# Design review: a nanobody against Peptidase M15A

The starting design was a 116-residue nanobody modelled against bacterial Peptidase M15A.

Target sequence: MNLSLNFSTDELETSQTAIRAGRPNKIPTHLLPNAKHLAQTILQPLRDYVMRPVFVTSGFRSGWLNRKVGGSPASAHVLALAADLVVTGMTPMQVCDLIDRIDLPYDQLIYEFGRWTHVSAAEPGKVPRRQKLTIGWRGNEVVTLAGFVPIIDGVIV

Starting nanobody: EVKLVESGGGLVQPGGSLRLSCAASGSIFSDGLTGWYRQTPGKQRDLVADIIGSSITYYGDSVKGRFTISRDNTKNTVYLQMNSLKPEDTAVYYCYGINASKVLYWGQGTQVTVSS

Modelled complex:
């Protein structure tokens, strides 16, 4: 099912864990409005702006899949409202800065480990928080900081 | 419980090759970030290579072109093919992974020694 010009349910549903488990990871009908909202208000406008491939490395996670990969029960991925993404030819920091600068309506925007951008939308009709975070490690611990903080080799500097 | 088990280390001459393997118990490697660090005594860990999902790779500058990271999605295993080995590649190599809740897991390490 197409959610926008360049994004489909298949892209948001793709999971190697689901394939190996032989179990489906499909966005249920009641969450399709969420997936459409994420794609149309954030993913597609980003894709239109950069005019290059936007790869979703993790999108929707069904409840069983989220538990299997060790995800939080409160994850926006479970609601089809979040995507982890990489943009061809851009660093994840550049992607975070761009999403914020062109004023896309993100709920959370997270620079993770220097390797990808996590973006979520608020539920349709709700006011987004526009929360900016960095997740990386410092010493042997994973830390979360406000804003976008430089990361080198996974380590917050 | 997630356990990461490295294998394939050993002693090799300069210019030689080794292939490291990292097998996970549990499902940590499926769609997340996994890879390899290395450490020599008294120094900080050095990122060697990592991979997101099945195809998005990164390599440290000192190993680029000589090392290849890959994932076997059917075996929950990540490989590091190390070619053209140099004495400065001598280190303990640690497999690592990050799950969807951003919990970091380390393996026990496997020694690689490059010496004539």
């Amino acid at each position: 099912m197409n959610l926008s010009l360049n994004f489909s349910t298949d892209e948001l549903e793709t999971s190697q864990t689901a394939i190996r488990a032989g179990r489906p990871n499909k966005i249920p009908t009641h969450l399709l409005p969420n997936a459409k909202h994420l794609a149309q208000t954030i993913l597609q406008p980003l894709r239109d702006y950069v005019m290059r491939p936007v790869f979703v490395t993790s999108g929707f996670r069904s409840g069983w899949l989220n538990r299997k990969v060790g995800g939080s029960p409160a994850s926006a991925h479970v609601l089809a409202l979040a995507a982890d993404l990489v943009v061809t030819g851009m660093t994840p920091m550049q992607v975070c800065d761009l999403i914020d600068r062109i004023d896309l309506p993100y709920d959370q925007l997270i620079y993770e480990f220097g390797r990808w951008t996590h973006v979520s939308a608020a539920e349709p009709g709700k006011v987004p928080r526009r929360q900016k975070l960095t997740i990386g490690w410092r010493g042997n611990e994973v830390v979360t900081l406000a804003g976008f903080v430089p990361i080198i080799d996974g380590v917050i500097v | 419980e997630v356990k990461l088990v490295e294998s394939g280390g050993g002693l090799v001459q300069p210019g030689g090759s080794l292939r490291l393997s990292c097998a996970a118990s549990g499902s940590i490697f499926s769609d997340g970030l996994t890879g390899w660090y290395r450490q020599t005594p008294g120094k900080q860990r050095d990122l060697v290579a990592d991979i997101i999902g099945s195809s998005i790779t990164y390599y440290g500058d000192s190993v680029k072109g000589r090392f290849t990271i890959s994932r076997d999605n059917t075996k929950n295993t990540v490989y590091l093919q190390m070619n053209s080995l140099k004495p400065e590649d001598t280190a303990v190599y640690y497999c690592y992974g990050i799950n969807a809740s951003k919990v970091l897991y380390w393996g026990q390490g496997t020694q690689v020694t490059v010496s004539s």

All structures and binding effects here are computed predictions, not experimental findings. Numbering is sequential along each chain, with no antibody scheme applied.

The binder's CDR1 lay against target S15, Q16, T17 and K68, while CDR2 covered target T57, V86, R115 and W116. CDR3 hydrogen-bonded to the backbone of target V69, G70 and S72 and reached E112, F113, I135 and W137. The framework also touched target Q16, W137 and D153. Each trial mutated the baseline, meaning the best design so far, which changed only where stated.

## Trial 1: D31->S and K102->M

The variant with D31->S and K102->M was predicted to bind far less tightly than the baseline. Binder D31 had hydrogen-bonded to target S15, T17 and the Q16 backbone, and binder K102 had formed a salt bridge with target E112. Serine is shorter and methionine uncharged, so either could have hurt. No reliable pose emerged to distinguish them.

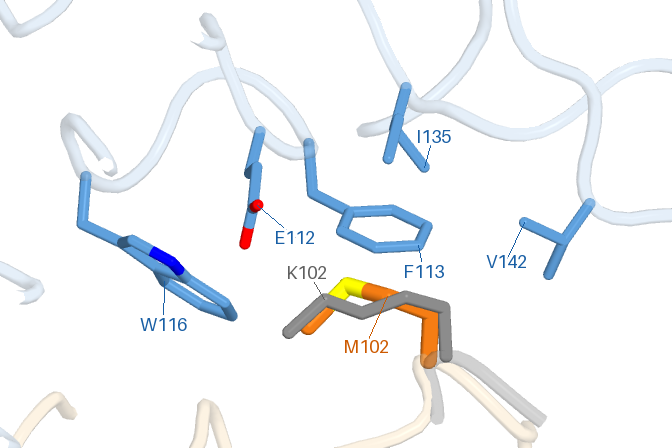
K102->M near target E112, F113 and I135, with the old side chain gray, the new one orange and target residues blue. Each close-up shows one of several predicted models, with close polar atoms joined by dashes; some don't hold up in repeat predictions, and the text doesn't count them.

## Trial 2: D50->Y and A100->G

With D50->Y and A100->G engineered in, the binder was predicted to be a much looser partner. Tyrosine could not reproduce binder D50's salt bridge with target R115. Glycine removed the methyl group at a position that packed against target V69, and may have loosened CDR3. The variant's placement was uncertain.

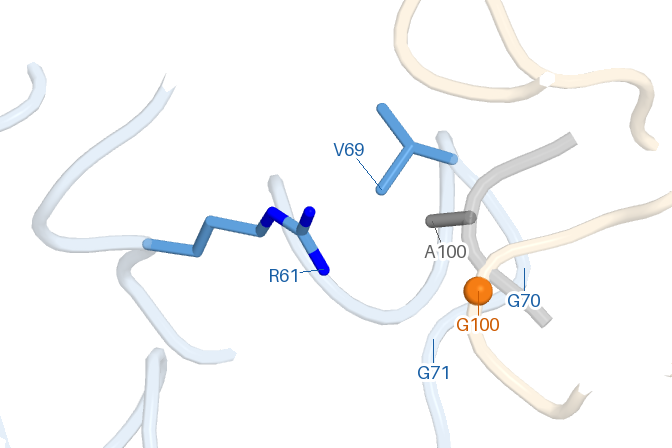
A100->G beside target V69, G70 and G71.

## Trial 3: S27->I and Y96->D

S27->I and Y96->D were expected to lower affinity sharply. Binder S27 had rested against target K68, and binder Y96 against target W137. A carboxylate beside that indole ring was a plausible liability, though the pair yielded no dependable pose and neither mutation was isolated.

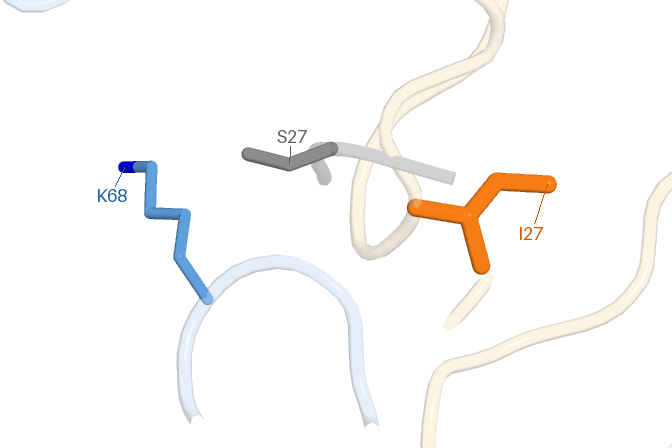
S27->I near target K68, with the variant laid onto the earlier design's pose.

## Trial 4: I56->E

The single substitution I56->E fell far below the baseline in predicted binding. Binder I56 had packed against target V86, and the variant could not be placed confidently. Putting a charge at this hydrophobic contact probably carried a desolvation cost that nearby target R115 did not repay.

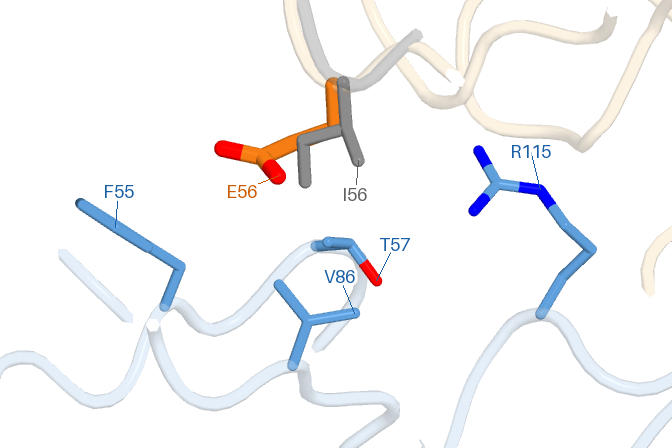
I56->E among target F55, T57, V86 and R115.

## Trial 5: K102->Y

Taken alone, K102->Y was predicted to bind about as tightly as the baseline. Tyrosine replaced the salt bridge to target E112 with a hydrogen bond and packed against target E112, F113 and I135. A positive charge therefore seemed dispensable, given polar contact and packing. The baseline kept K102.

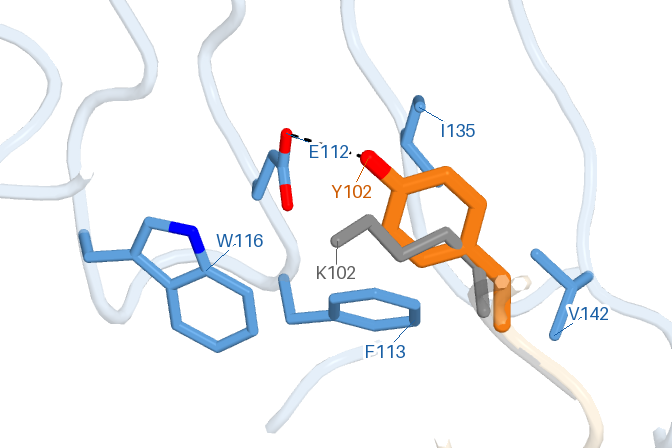
K102->Y beside target E112, F113 and I135.

## Trial 6: D50->E and I56->Q

Introducing D50->E and I56->Q made the binder a far looser partner in the model. Glutamate kept the charge facing target R115 but lengthened its reach, while glutamine put a polar group by target V86. With no trustworthy pose, the cause was unresolved, although trial 4 suggested that polarity at binder position 56 could suffice.

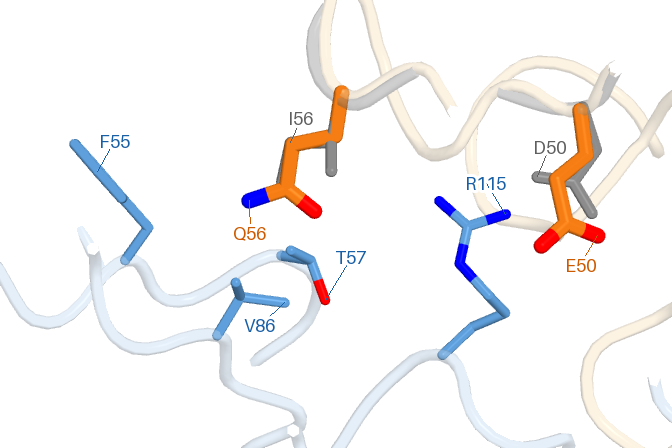
D50->E and I56->Q near target V86 and R115, with the variant laid onto the earlier design's pose.

## Trial 7: D50->L and I98->A

D50->L and I98->A were expected to reduce affinity greatly. Leucine offered target R115 no countercharge, and alanine shrank the binder side chain that had lain against target F113 and W137. Either loss might explain why no convincing complex was found.

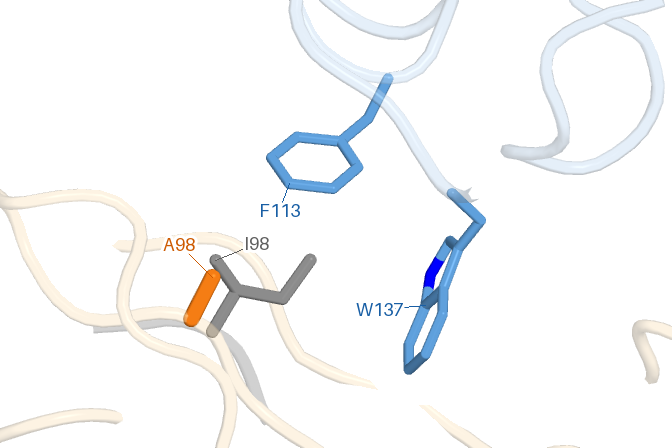
I98->A beside target F113 and W137.

## Trial 8: Y96->L and K102->H

The set Y96->L and K102->H outperformed the baseline in predicted binding, and both mutations were carried forward. Binder L96 still packed on target W137. Binder H102, like the earlier tyrosine, hydrogen-bonded to target E112 and packed against E112, F113 and I135.

Binder L104 gained contact with target V142, and binder L47's backbone hydrogen-bonded to target D153, while binder I98 lost W137. The smaller leucine may have let this face settle differently, but neither mutation could be credited alone.

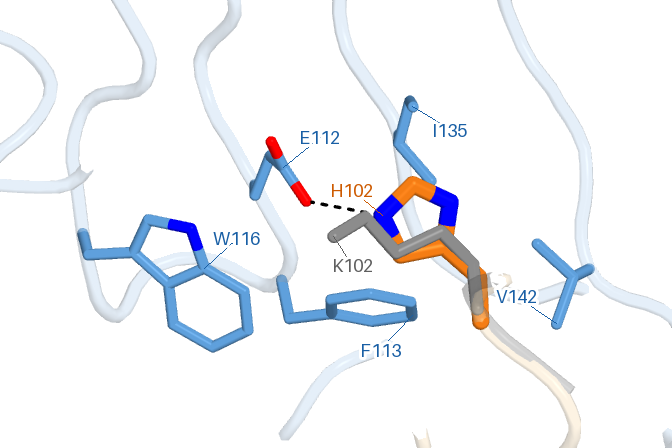
K102->H beside target E112, F113 and I135.

## Trial 9: L104->R

The L104->R variant was predicted to bind less tightly than the baseline. Arginine kept contact with target W137 and hydrogen-bonded to the target G139 backbone, but gave up V142. Binder Y37 also lost its packing on target W137 and D153. New contacts, including binder I98 with W137 and H102 with V142, apparently did not compensate, suggesting that leucine better suited this hydrophobic patch.

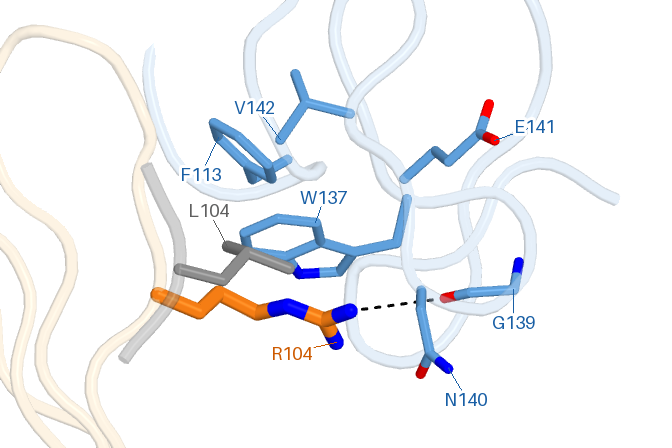
L104->R near target W137, G139 and V142.

## Trial 10: S54->Y and Y58->F

With S54->Y and Y58->F, the binder became a tighter predicted partner, and both entered the baseline. Binder S54 had made no consistent contact, whereas tyrosine reached target Q16 and hydrogen-bonded to target R20. Binder F58 kept its packing on target R115 without the hydroxyl. Binder I98 regained target W137, and binder D31 lost a hydrogen bond to the target T17 backbone. Tyrosine's added reach was a plausible contributor, but was not tested alone.

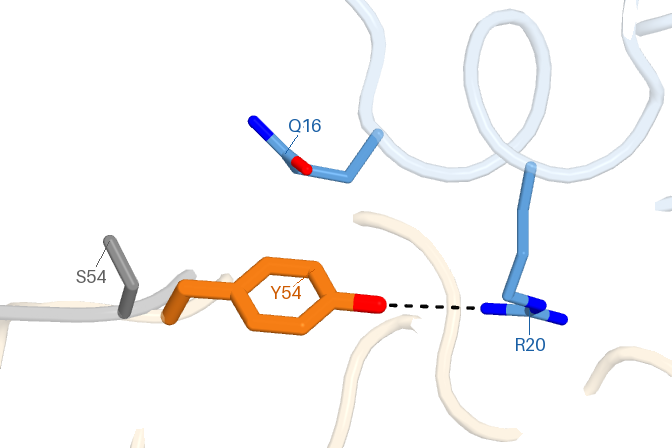
S54->Y beside target Q16 and R20.

## Trial 11: L33->I and S101->F

L33->I and S101->F were expected to weaken binding severely. Isoleucine altered the branching of a side chain fitted against target R115 and W116. Phenylalanine removed the binder serine hydroxyl from beside the backbone of target G70 and S72, adding considerable bulk. The pose was too uncertain to assign blame.

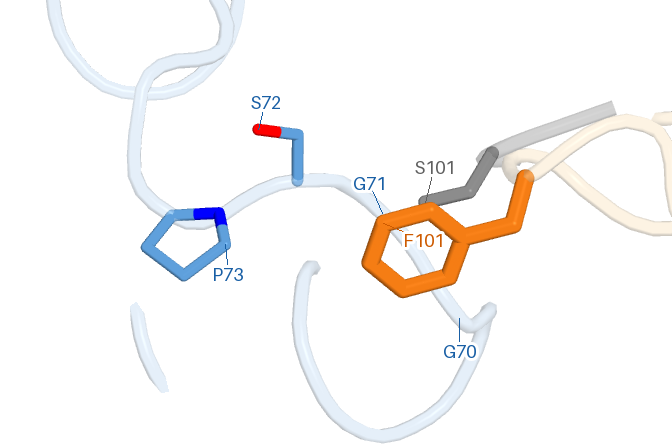
S101->F beside target G70, G71 and S72.

## Trial 12: S27->R and L104->W

The set S27->R and L104->W ranked far below the baseline in predicted binding. Binder S27 had by then been hydrogen-bonding to target K68, which arginine might repel. Tryptophan might crowd the space binder L104 occupied against target W137 and V142. No reliable pose was available to check either idea.

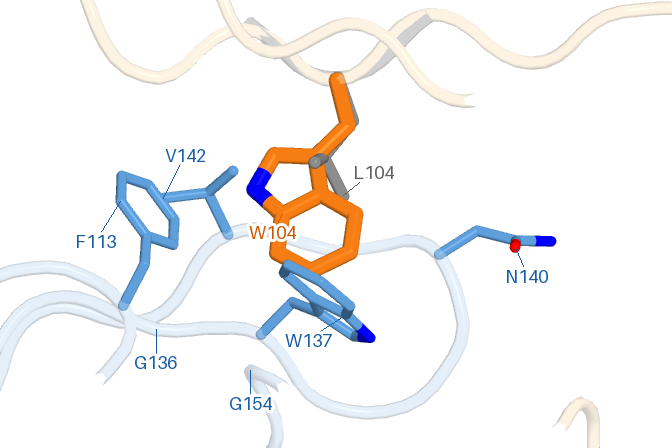
L104->W near target F113, W137 and V142, with the variant laid onto the earlier design's pose.

## Trial 13: Y54->F and L96->F

The variant with Y54->F and L96->F was predicted to bind much less tightly than the baseline. Binder F54 still touched target Q16 but lost the hydrogen bond to target R20. Binder F96 still packed on target W137, restoring the aromatic bulk removed in trial 8. The missing hydroxyl or larger ring may have mattered, but these modest contact changes did not fully explain the drop.

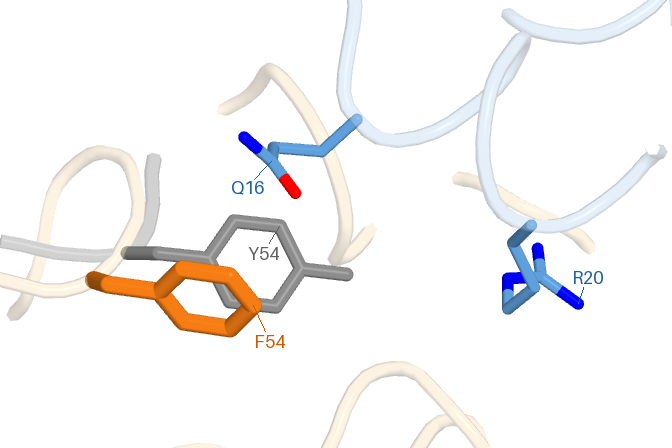
Y54->F beside target Q16 and R20.

## Trial 14: I52->M and I98->Y

Engineering in I52->M and I98->Y gave a far looser predicted partner. Binder I52 had packed against target T57, R115 and W116, and binder I98 against target F113 and W137. Flexible methionine and bulky tyrosine may have fitted these surfaces poorly, though the complex could not be modelled with confidence.

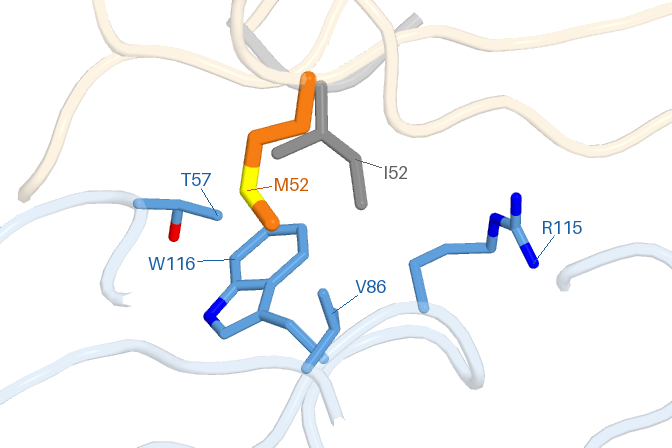
I52->M among target T57, R115 and W116.

## Trial 15: F58->H and I98->S

F58->H and I98->S were expected to lower affinity substantially. Binder H58 stayed against target R115, but binder S98 no longer reached target F113 or W137. Binder L33 lost R115 and H102 lost its packing on target E112, while binder N99 gained target G70. Losing hydrophobic contact at position 98 was a likely contributor, although histidine may have shared the cost.

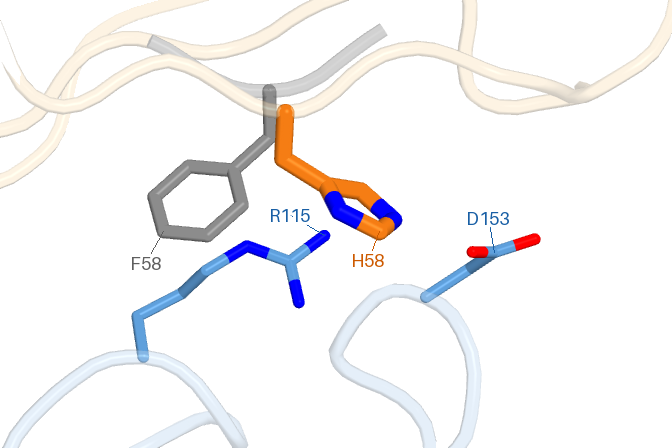
F58->H near target R115 and D153.

## Trial 16: G53->P

The single substitution G53->P surpassed the baseline in predicted binding and was kept. Glycine had made no lasting contact, whereas proline packed against target T57 and may have stiffened CDR2. Binder D31 gained packing and hydrogen bonds with target T17. Binder I52 lost target T57 and R115, and binder Y54 lost target Q16, suggesting that the loop had reseated.

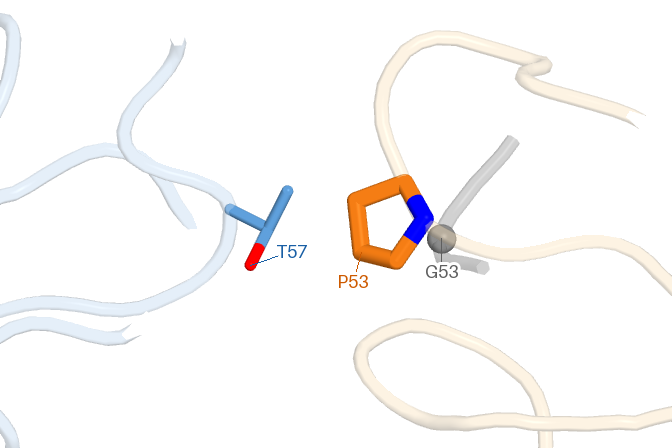
G53->P beside target T57.

## The final design

The best design came from trial 16 and carried G53->P, S54->Y, Y58->F, Y96->L and K102->H. It was predicted to bind far better than the start, with a confidently modelled interface.

Final nanobody: EVKLVESGGGLVQPGGSLRLSCAASGSIFSDGLTGWYRQTPGKQRDLVADIIPYSITFYGDSVKGRFTISRDNTKNTVYLQMNSLKPEDTAVYYCLGINASHVLYWGQGTQVTVSS

In this model, binder Y54 lay along target F55, V56 and T57 and hydrogen-bonded to the V56 backbone, so its earlier bond to R20 was not a fixed feature. Binder I56 no longer showed its contact with target V86.

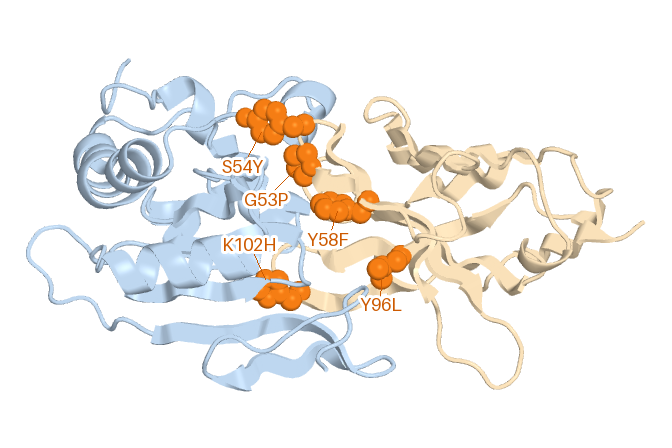
The final complex, with the target pale blue, the binder pale orange and side chains differing from the start as orange spheres.

## What this target wants

The predictions favored medium-sized aliphatic side chains at binder positions 96, 98 and 104, against target F113, W137 and V142. At 102 they accepted lysine, tyrosine or histidine, each able to pair with target E112 while packing on F113 and I135. In CDR2 they favored proline at 53 against target T57, with tyrosine at 54 and phenylalanine at 58.

The best models retained binder D50 opposite target R115, L33 and I52 against W116, D31 bonding to S15 through T17, and small S27, A100 and S101 along K68 through S72. These were mutated only in pairs, so their individual importance remained uncertain.

The clearest changes to avoid were glutamate at binder position 56 and arginine at 104, each unfavorable alone. Paired mutations also argued, less directly, against shrinking or enlarging I98 and replacing D50.